# Minibinder design review: RNA polymerase subunit sigma

The target is RNA polymerase subunit sigma from Prevotellaceae.

Target sequence: MDKLSRQLSNYLRLISQSRLLFSESDKANIDILLTMLGEIDKDIIASFYGILDYRHMPLSALADKYHVTTTVIQNIIHKDLHKLSITPEWQMLYERLSPMVKKRLINDET

Starting binder sequence: NKSEEEKEEEEKLLKSLINIFEIFEEGFQEIISSGEVTEDSFDLLSEIEQVLKRIEEEEKERGGFSEEQEIVLKKIKNLSKIAKKFMQ

A model of the two together, with the target as the first chain:
Amino acid sequence: MDKLSRQLSNYLRLISQSRLLFSESDKANIDILLTMLGEIDKDIIASFYGILDYRHMPLSALADKYHVTTTVIQNIIHKDLHKLSITPEWQMLYERLSPMVKKRLINDET
Amino acid sequence: NKSEEEKEEEEKLLKSLINIFEIFEEGFQEIISSGEVTEDSFDLLSEIEQVLKRIEEEEKERGGFSEEQEIVLKKIKNLSKIAKKFMQ
Repeated sequence: MDKLSRQLSNYLRLISQSRLLFSESDKANIDILLTMLGEIDKDIIASFYGILDYRHMPLSALADKYHVTTTVIQNIIHKDLHKLSITPEWQMLYERLSPMVKKRLINDET
Repeated sequence: NKSEEEKEEEEKLLKSLINIFEIFEEGFQEIISSGEVTEDSFDLLSEIEQVLKRIEEEEKERGGFSEEQEIVLKKIKNLSKIAKKFMQ
């Protein structure tokens, strides 16, 4: 994954791991961002990360649900993350993040 | 005995609190190491206090936290107290 996609992926992981760190406004902004993908792609992303009240689903479970291979699910996730990572909506959200949250997004490897 | 779902939720909350503490501790250690009180220092303290309000609201809504969860919450509160003192 490229740098911008990795930063978004790290943000979604952080929301999943530390929900009380984020306000309802933060969660609403991610909800809006993911809705830009469409319902199927949103379901895949939100389920893979276990965010926005979606139950966590591993690649194998998502592959079974959509009758594809795990490679196809992984490629969809990477494509969706890249598509969102270059949007003005994500860039505006990223710029408002606190310095210590931004640091976690830059330093973490996926 | 708690259900499997309740045990899973309690463990998820504990991990969330631990992650929050670690994030704040790392941020504050960098401020201490620099030796300077900057705008970033005040932003960190403001964020800690906002997050503590959310944690305390969650505690109130749940009717309390487990012993393990309370230990971590106390660590976050102590970090806030130390940060305030450092910036005086």

All structures and binding outcomes here are computed predictions, not measurements.

## Trial 1: K12E, I23L, R54A

Predicted affinity for the K12E/I23L/R54A variant drops sharply, so the starting design remains the parent sequence. No reliable complex emerges. Alanine cannot reproduce the hydrogen bonds from Arg54, on binder helix 2, to the backbone of target Leu20 and Leu21, though both helix 1 mutations may also contribute.

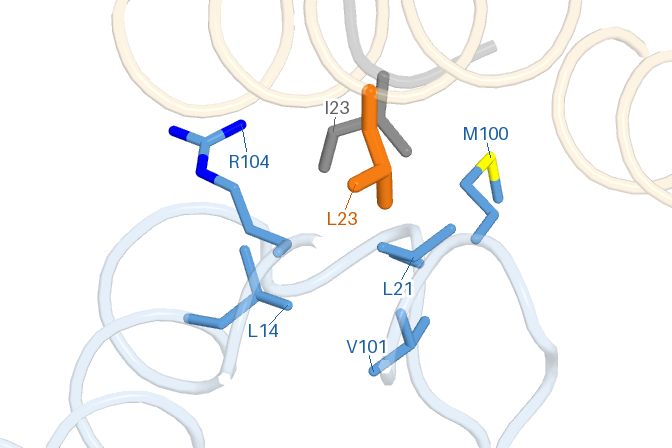
I23L, with the old side chain gray, the new one orange, and target Leu14, Leu21, Met100, Val101 and Arg104 blue. Here and below, any dashes link polar atoms that lie close in one sampled model; a bond that most other predictions lack is treated as absent in the text.

## Trial 2: I23F, D40E, H47 from Glu (E47H)

Following I23F, D40E and E47H, the binder is predicted to bind more strongly and becomes the parent sequence. Binder Ile23 touched target Met100 and Arg104; the larger Phe23 spans a hydrophobic patch of Leu21, Met100 and Val101. On helix 2, Glu40 reaches target Pro99, while His47 trades target Ser98 and Met100 for packing and a backbone hydrogen bond at Leu21. Any of these could explain the gain.

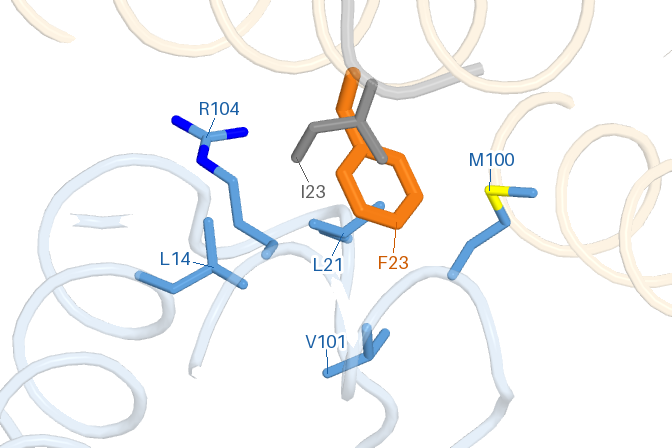
I23F beside target Leu21, Met100 and Val101.

## Trial 3: F23W, E30M

The modelled affinity of F23W/E30M comes out far behind the parent sequence, with no dependable binding arrangement. Tryptophan may be too bulky for binder Phe23's site, and methionine cannot keep Glu30's salt bridge to target Lys103.

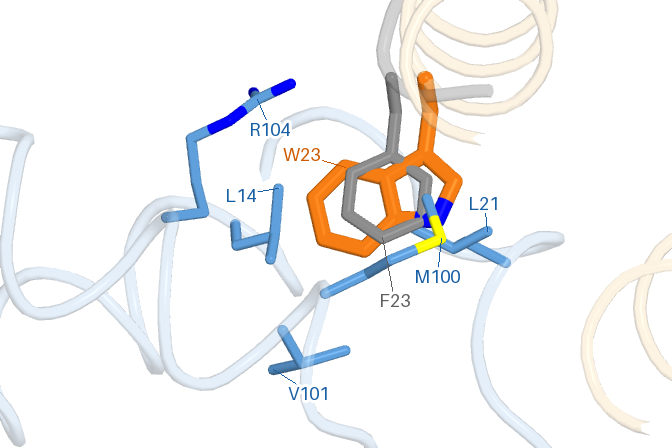
F23W beside target Leu21, Met100 and Val101.

## Trial 4: F24Y, R54L

Predicted affinity for F24Y/R54L falls steeply, and the binder's placement becomes uncertain. Leucine's side chain cannot donate binder Arg54's hydrogen bonds, while tyrosine adds a possibly unwelcome hydroxyl to the ring lying against target Leu21.

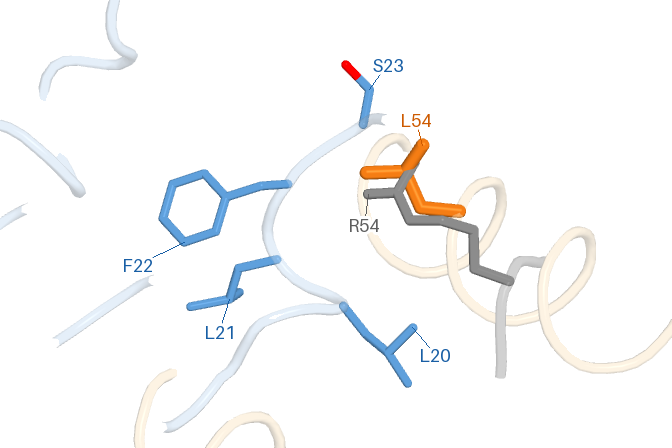
R54L beside target Leu20, Leu21, Phe22 and Ser23.

## Trial 5: N19Q, E40V, D43E

With N19Q, E40V and D43E, the binder is expected to bind more weakly. Binder residue 19 moves its hydrogen bond from the target's Gln17 backbone to Ser18. That may outweigh binder Val40's added contact with target Met100, while Glu43 stays at the binder's interface edge.

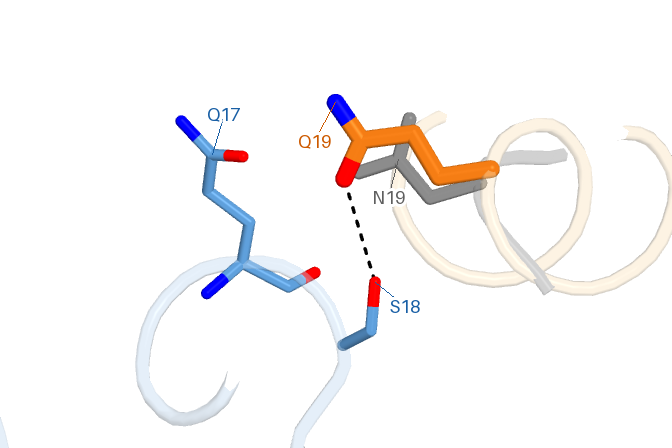
N19Q beside target Gln17 and Ser18.

## Trial 6: S16Q, L52V

The computed affinity of S16Q/L52V comes out ahead, and both mutations carry forward. Binder Ser16 only grazed the target; the longer Gln16 lies along target Ser18, Arg19 and Leu20, hydrogen bonding to the backbone of the last two. It is the likelier contributor, since binder residue 52 makes no lasting contact before or after.

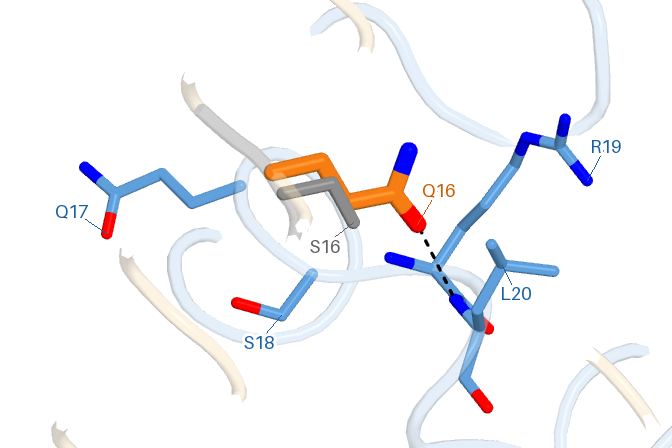
S16Q beside target Ser18, Arg19 and Leu20.

## Trial 7: I20E, E58L

Predicted affinity for I20E/E58L goes far down, leaving no credible complex. I20E puts a charge where the binder met target Leu20 and Leu21, and E58L removes a salt bridge to target Arg19. Either could be costly.

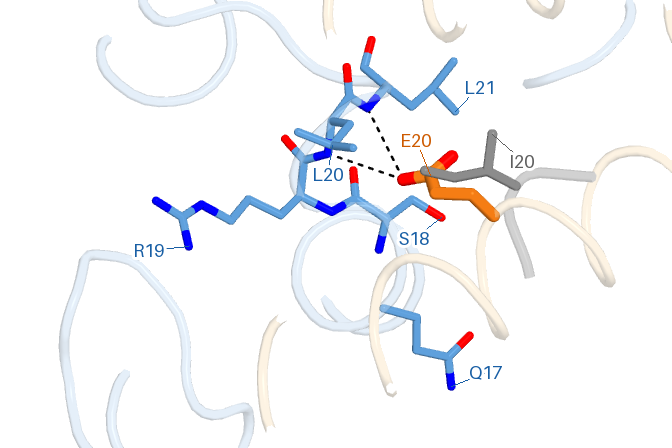
I20E beside target Leu20 and Leu21.

## Trial 8: E30W, E40W

Following E30W and E40W, modelled binding is about as strong as before, and the parent sequence stays. Both glutamates give up salt bridges to target Lys103. Binder Trp30 rests against that lysine and Trp40 against target Pro99 and Met100, so packing may offset the lost charge pairing.

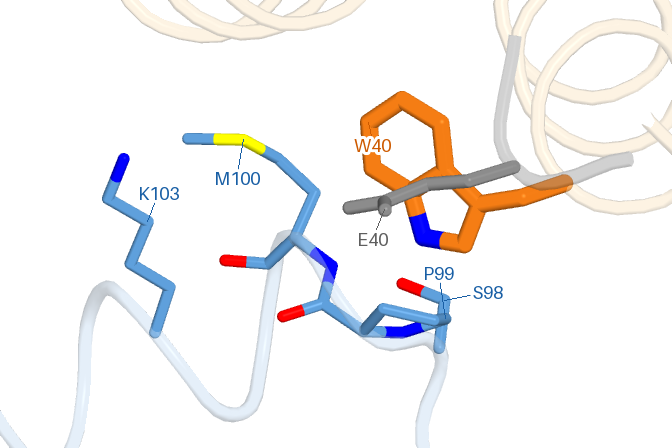
E40W beside target Pro99, Met100 and Lys103.

## Trial 9: Q16L, R54F

Set against the parent sequence, Q16L/R54F lags far behind in predicted affinity and cannot be placed reliably. Both mutations replace side chains that hydrogen bond to the target backbone, suggesting that hydrophobic bulk is a poor substitute there.

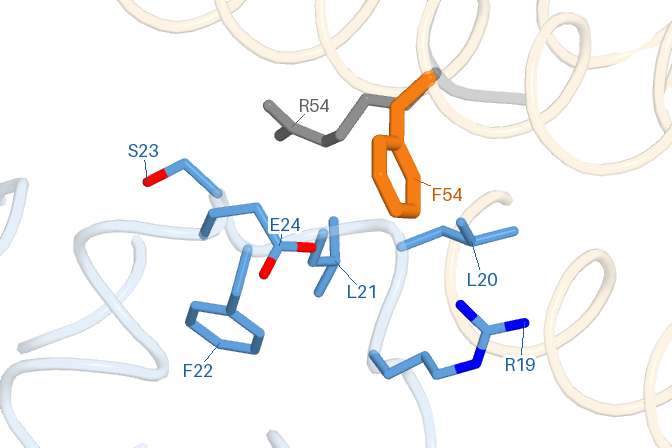
R54F, overlaid on the earlier design's pose, beside target Leu20, Leu21, Phe22 and Ser23.

## Trial 10: E26Q, I55V

Predicted affinity for E26Q/I55V stays about the same, and neither mutation is kept. Binder residue 26 only brushes target Arg104 in either form, and valine preserves isoleucine's contact with target Leu20.

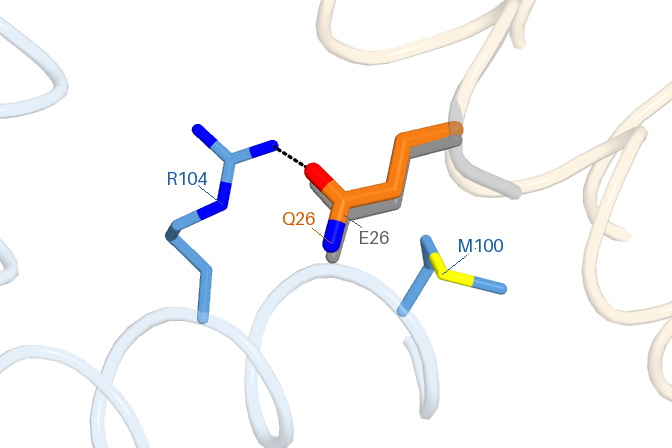
E26Q beside target Met100 and Arg104.

## Trial 11: V51I, E58L

After V51I and E58L, the binder is expected to bind much more weakly, with no well-defined complex. The salt bridge to target Arg19 is again removed, and isoleucine may crowd target Leu21 where valine fitted.

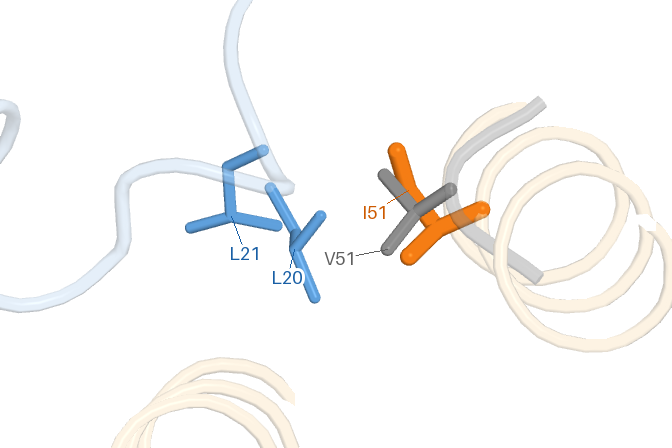
V51I beside target Leu20 and Leu21.

## Trial 12: Q16T, F23I, E26D

The modelled affinity of Q16T/F23I/E26D trails the parent sequence. Binder Thr16 lacks glutamine's hydrogen bonds to the target backbone, and Ile23 no longer reaches target Leu21 or Val101. A salt bridge from binder Asp26 to target Arg104 and added packing around target Met100 apparently fail to compensate.

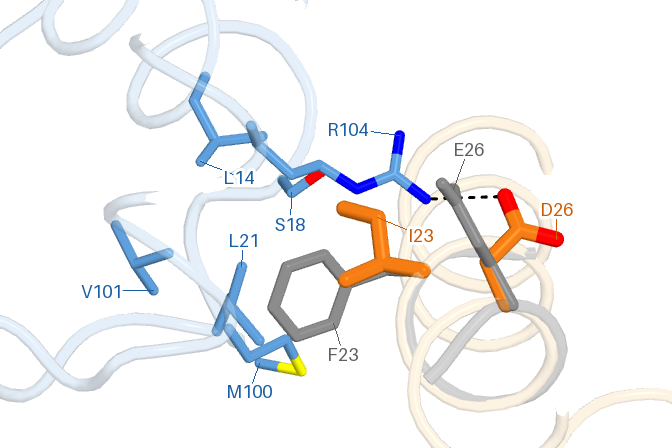
F23I and E26D beside target Leu21, Met100, Val101 and Arg104.

## Trial 13: N19S, E26V

Predicted affinity for N19S/E26V goes down. Binder Ser19 bonds to target Ser18 instead of the Gln17 backbone, and binder Gln16 loses its hold on target Leu20. This rearrangement may matter more than E26V, which removes only marginal contacts.

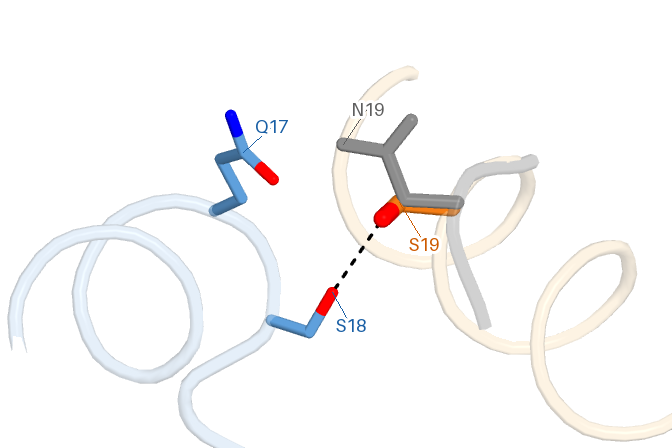
N19S beside target Gln17 and Ser18.

## Trial 14: R54E, R62M

Following R54E and R62M, computed binding is much weaker. Binder Glu54 keeps none of arginine's contacts with target Leu20 through Ser23, plausibly because a carboxylate cannot donate hydrogen bonds to backbone carbonyls. Removing binder Arg62's like charge near target Arg19 does not rescue the variant.

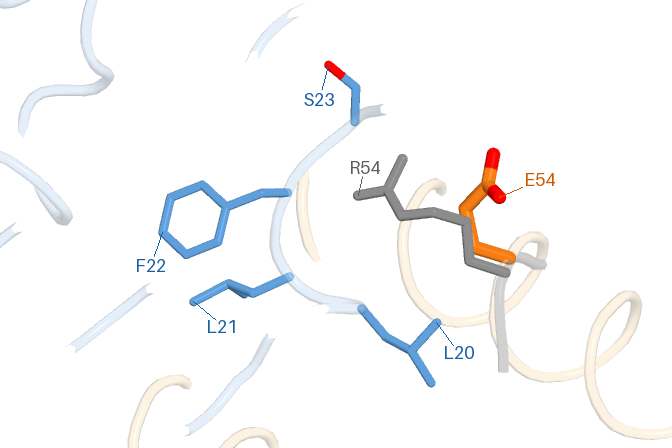
R54E beside target Leu20, Leu21, Phe22 and Ser23.

## Trial 15: I20T, E40L

The predicted affinity of I20T/E40L comes out ahead, making it the parent sequence. Binder residue 40 gives up its salt bridge to target Lys103 and covers Met100 as well as Pro99. Binder Thr20 largely withdraws from target Leu20 and Leu21, while binder Leu17 now meets Leu20. Valine and tryptophan at 40 reached the same partners in variants that did not improve, so that packing alone may not explain the gain.

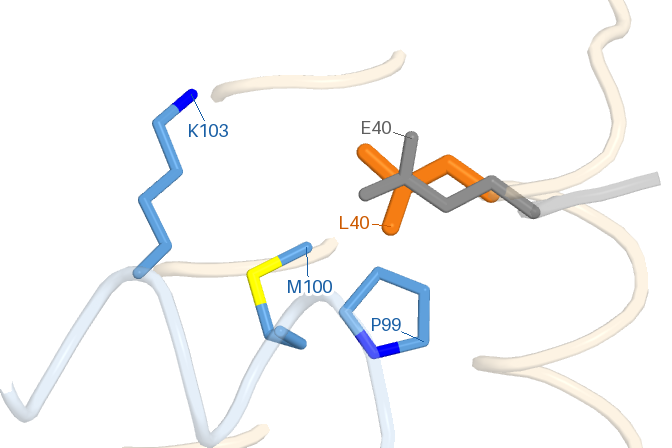
E40L beside target Pro99, Met100 and Lys103.

## Trial 16: E30D, S41D, V51A

Predicted affinity for E30D/S41D/V51A drops sharply. Binder Asp30 keeps the salt bridge to target Lys103, but Ala51 loses valine's packing against target Leu20 and Leu21, a plausible cause. Binder Asp41 gains a hydrogen bond to the target's Met100 backbone, though its charge may sit poorly against nonpolar Pro99 and Met100.

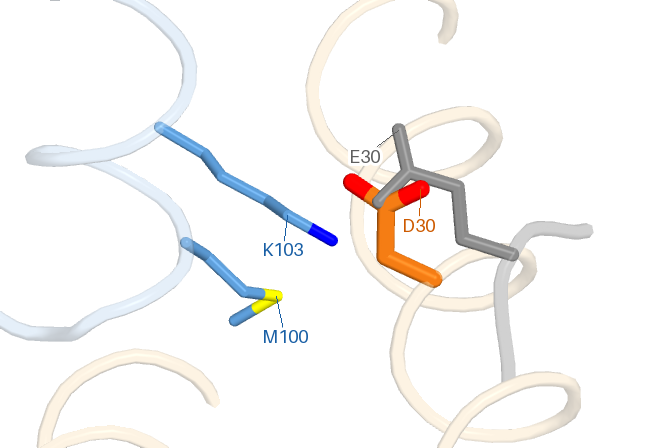
E30D beside target Met100 and Lys103.

## Trial 17: F23M, V51I

With F23M and V51I, the binder is predicted to bind far more weakly, and its position is unresolved. Flexible methionine replaces a ring that contacts target Leu14, Leu21, Met100, Val101 and Arg104. V51I again accompanies a large loss, so either mutation may be responsible.

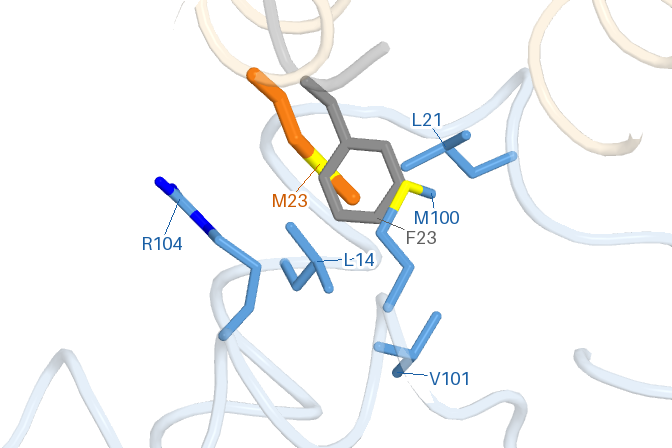
F23M beside target Leu14, Leu21, Met100, Val101 and Arg104.

## Trial 18: L13I, E58I

The computed affinity of L13I/E58I falls behind the parent sequence. Binder residue 58 loses its salt bridge to target Arg19, and binder Arg54 loses its hydrogen bond to target Leu21 and its contact with Phe22. Binder Leu13 was peripheral, making E58I the likelier cause.

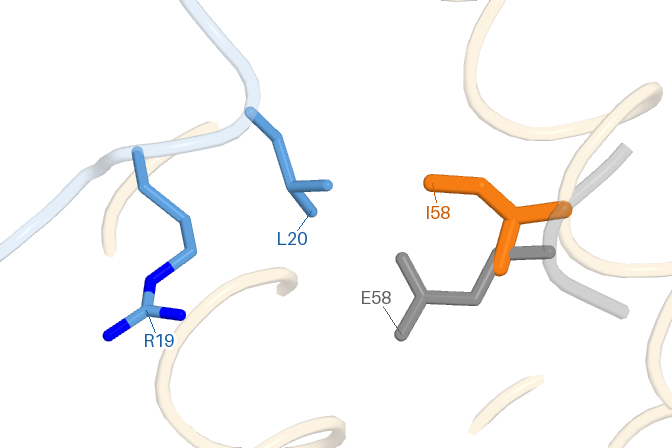
E58I beside target Arg19 and Leu20.

## Trial 19: N19Q, D43N

Predicted affinity for N19Q/D43N falls steeply. Binder Gln19 touches target Gln17 without asparagine's backbone hydrogen bond, Asn43 still meets target Pro99, and binder Arg54 slips off target Phe22. These modest changes do not fully explain so large a loss.

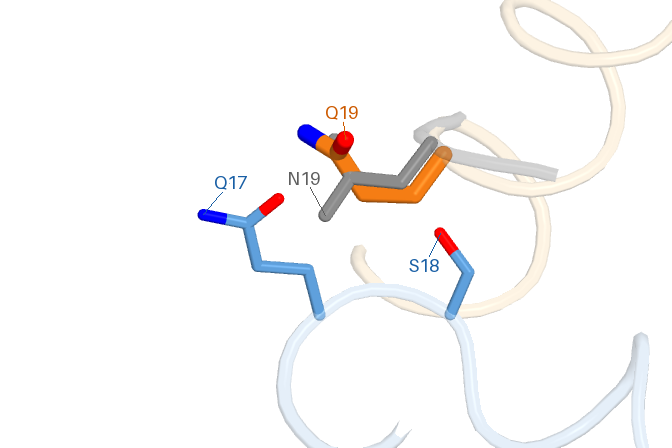
N19Q beside target Gln17 and Ser18.

## The final design

The best design comes from trial 15 and carries S16Q, I20T, I23F, D40L, E47H and L52V. Its predicted binding is far stronger than the starting design's, with a confidently modelled interface.

Final binder sequence: NKSEEEKEEEEKLLKQLINTFEFFEEGFQEIISSGEVTELSFDLLSHIEQVVKRIEEEEKERGGFSEEQEIVLKKIKNLSKIAKKFMQ

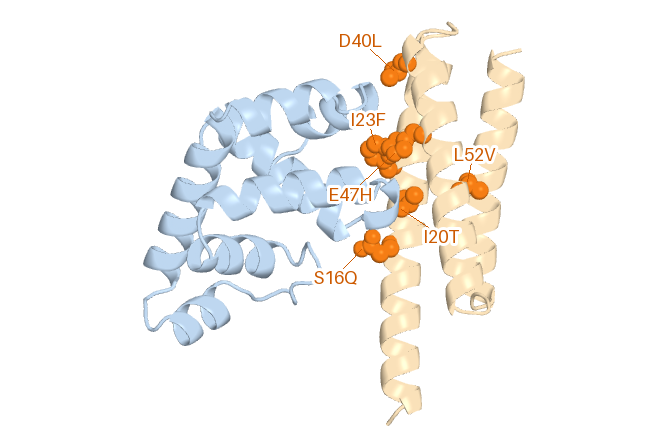
The final complex, with the target pale blue, the binder pale orange and side chains that differ from the start as orange spheres.

## What this target wants

The predictions favor a hydrophobic center bordered by hydrogen bonds to the target backbone. Every trial combines mutations, so individual preferences are inferences.

At the center, they favor binder Phe23 bridging target Leu21 and the Met100 patch, Val51 against target Leu20 and Leu21, and Leu40 over target Pro99 and Met100. Binder Gln16, Asn19, His47 and Arg54 supply polar groups with the reach to engage the target backbone between Ser16 and Leu21. At the edges, binder Glu58 pairs with target Arg19, and binder Glu30, seemingly more replaceable, with target Lys103. Binder positions 26 and 55 appear to tolerate modest changes.

The predictions most consistently disfavor replacing binder Arg54. They also argue against hydrophobic residues at 58, replacing Phe23, resizing Asn19 or Val51, and placing a negative charge at binder position 20.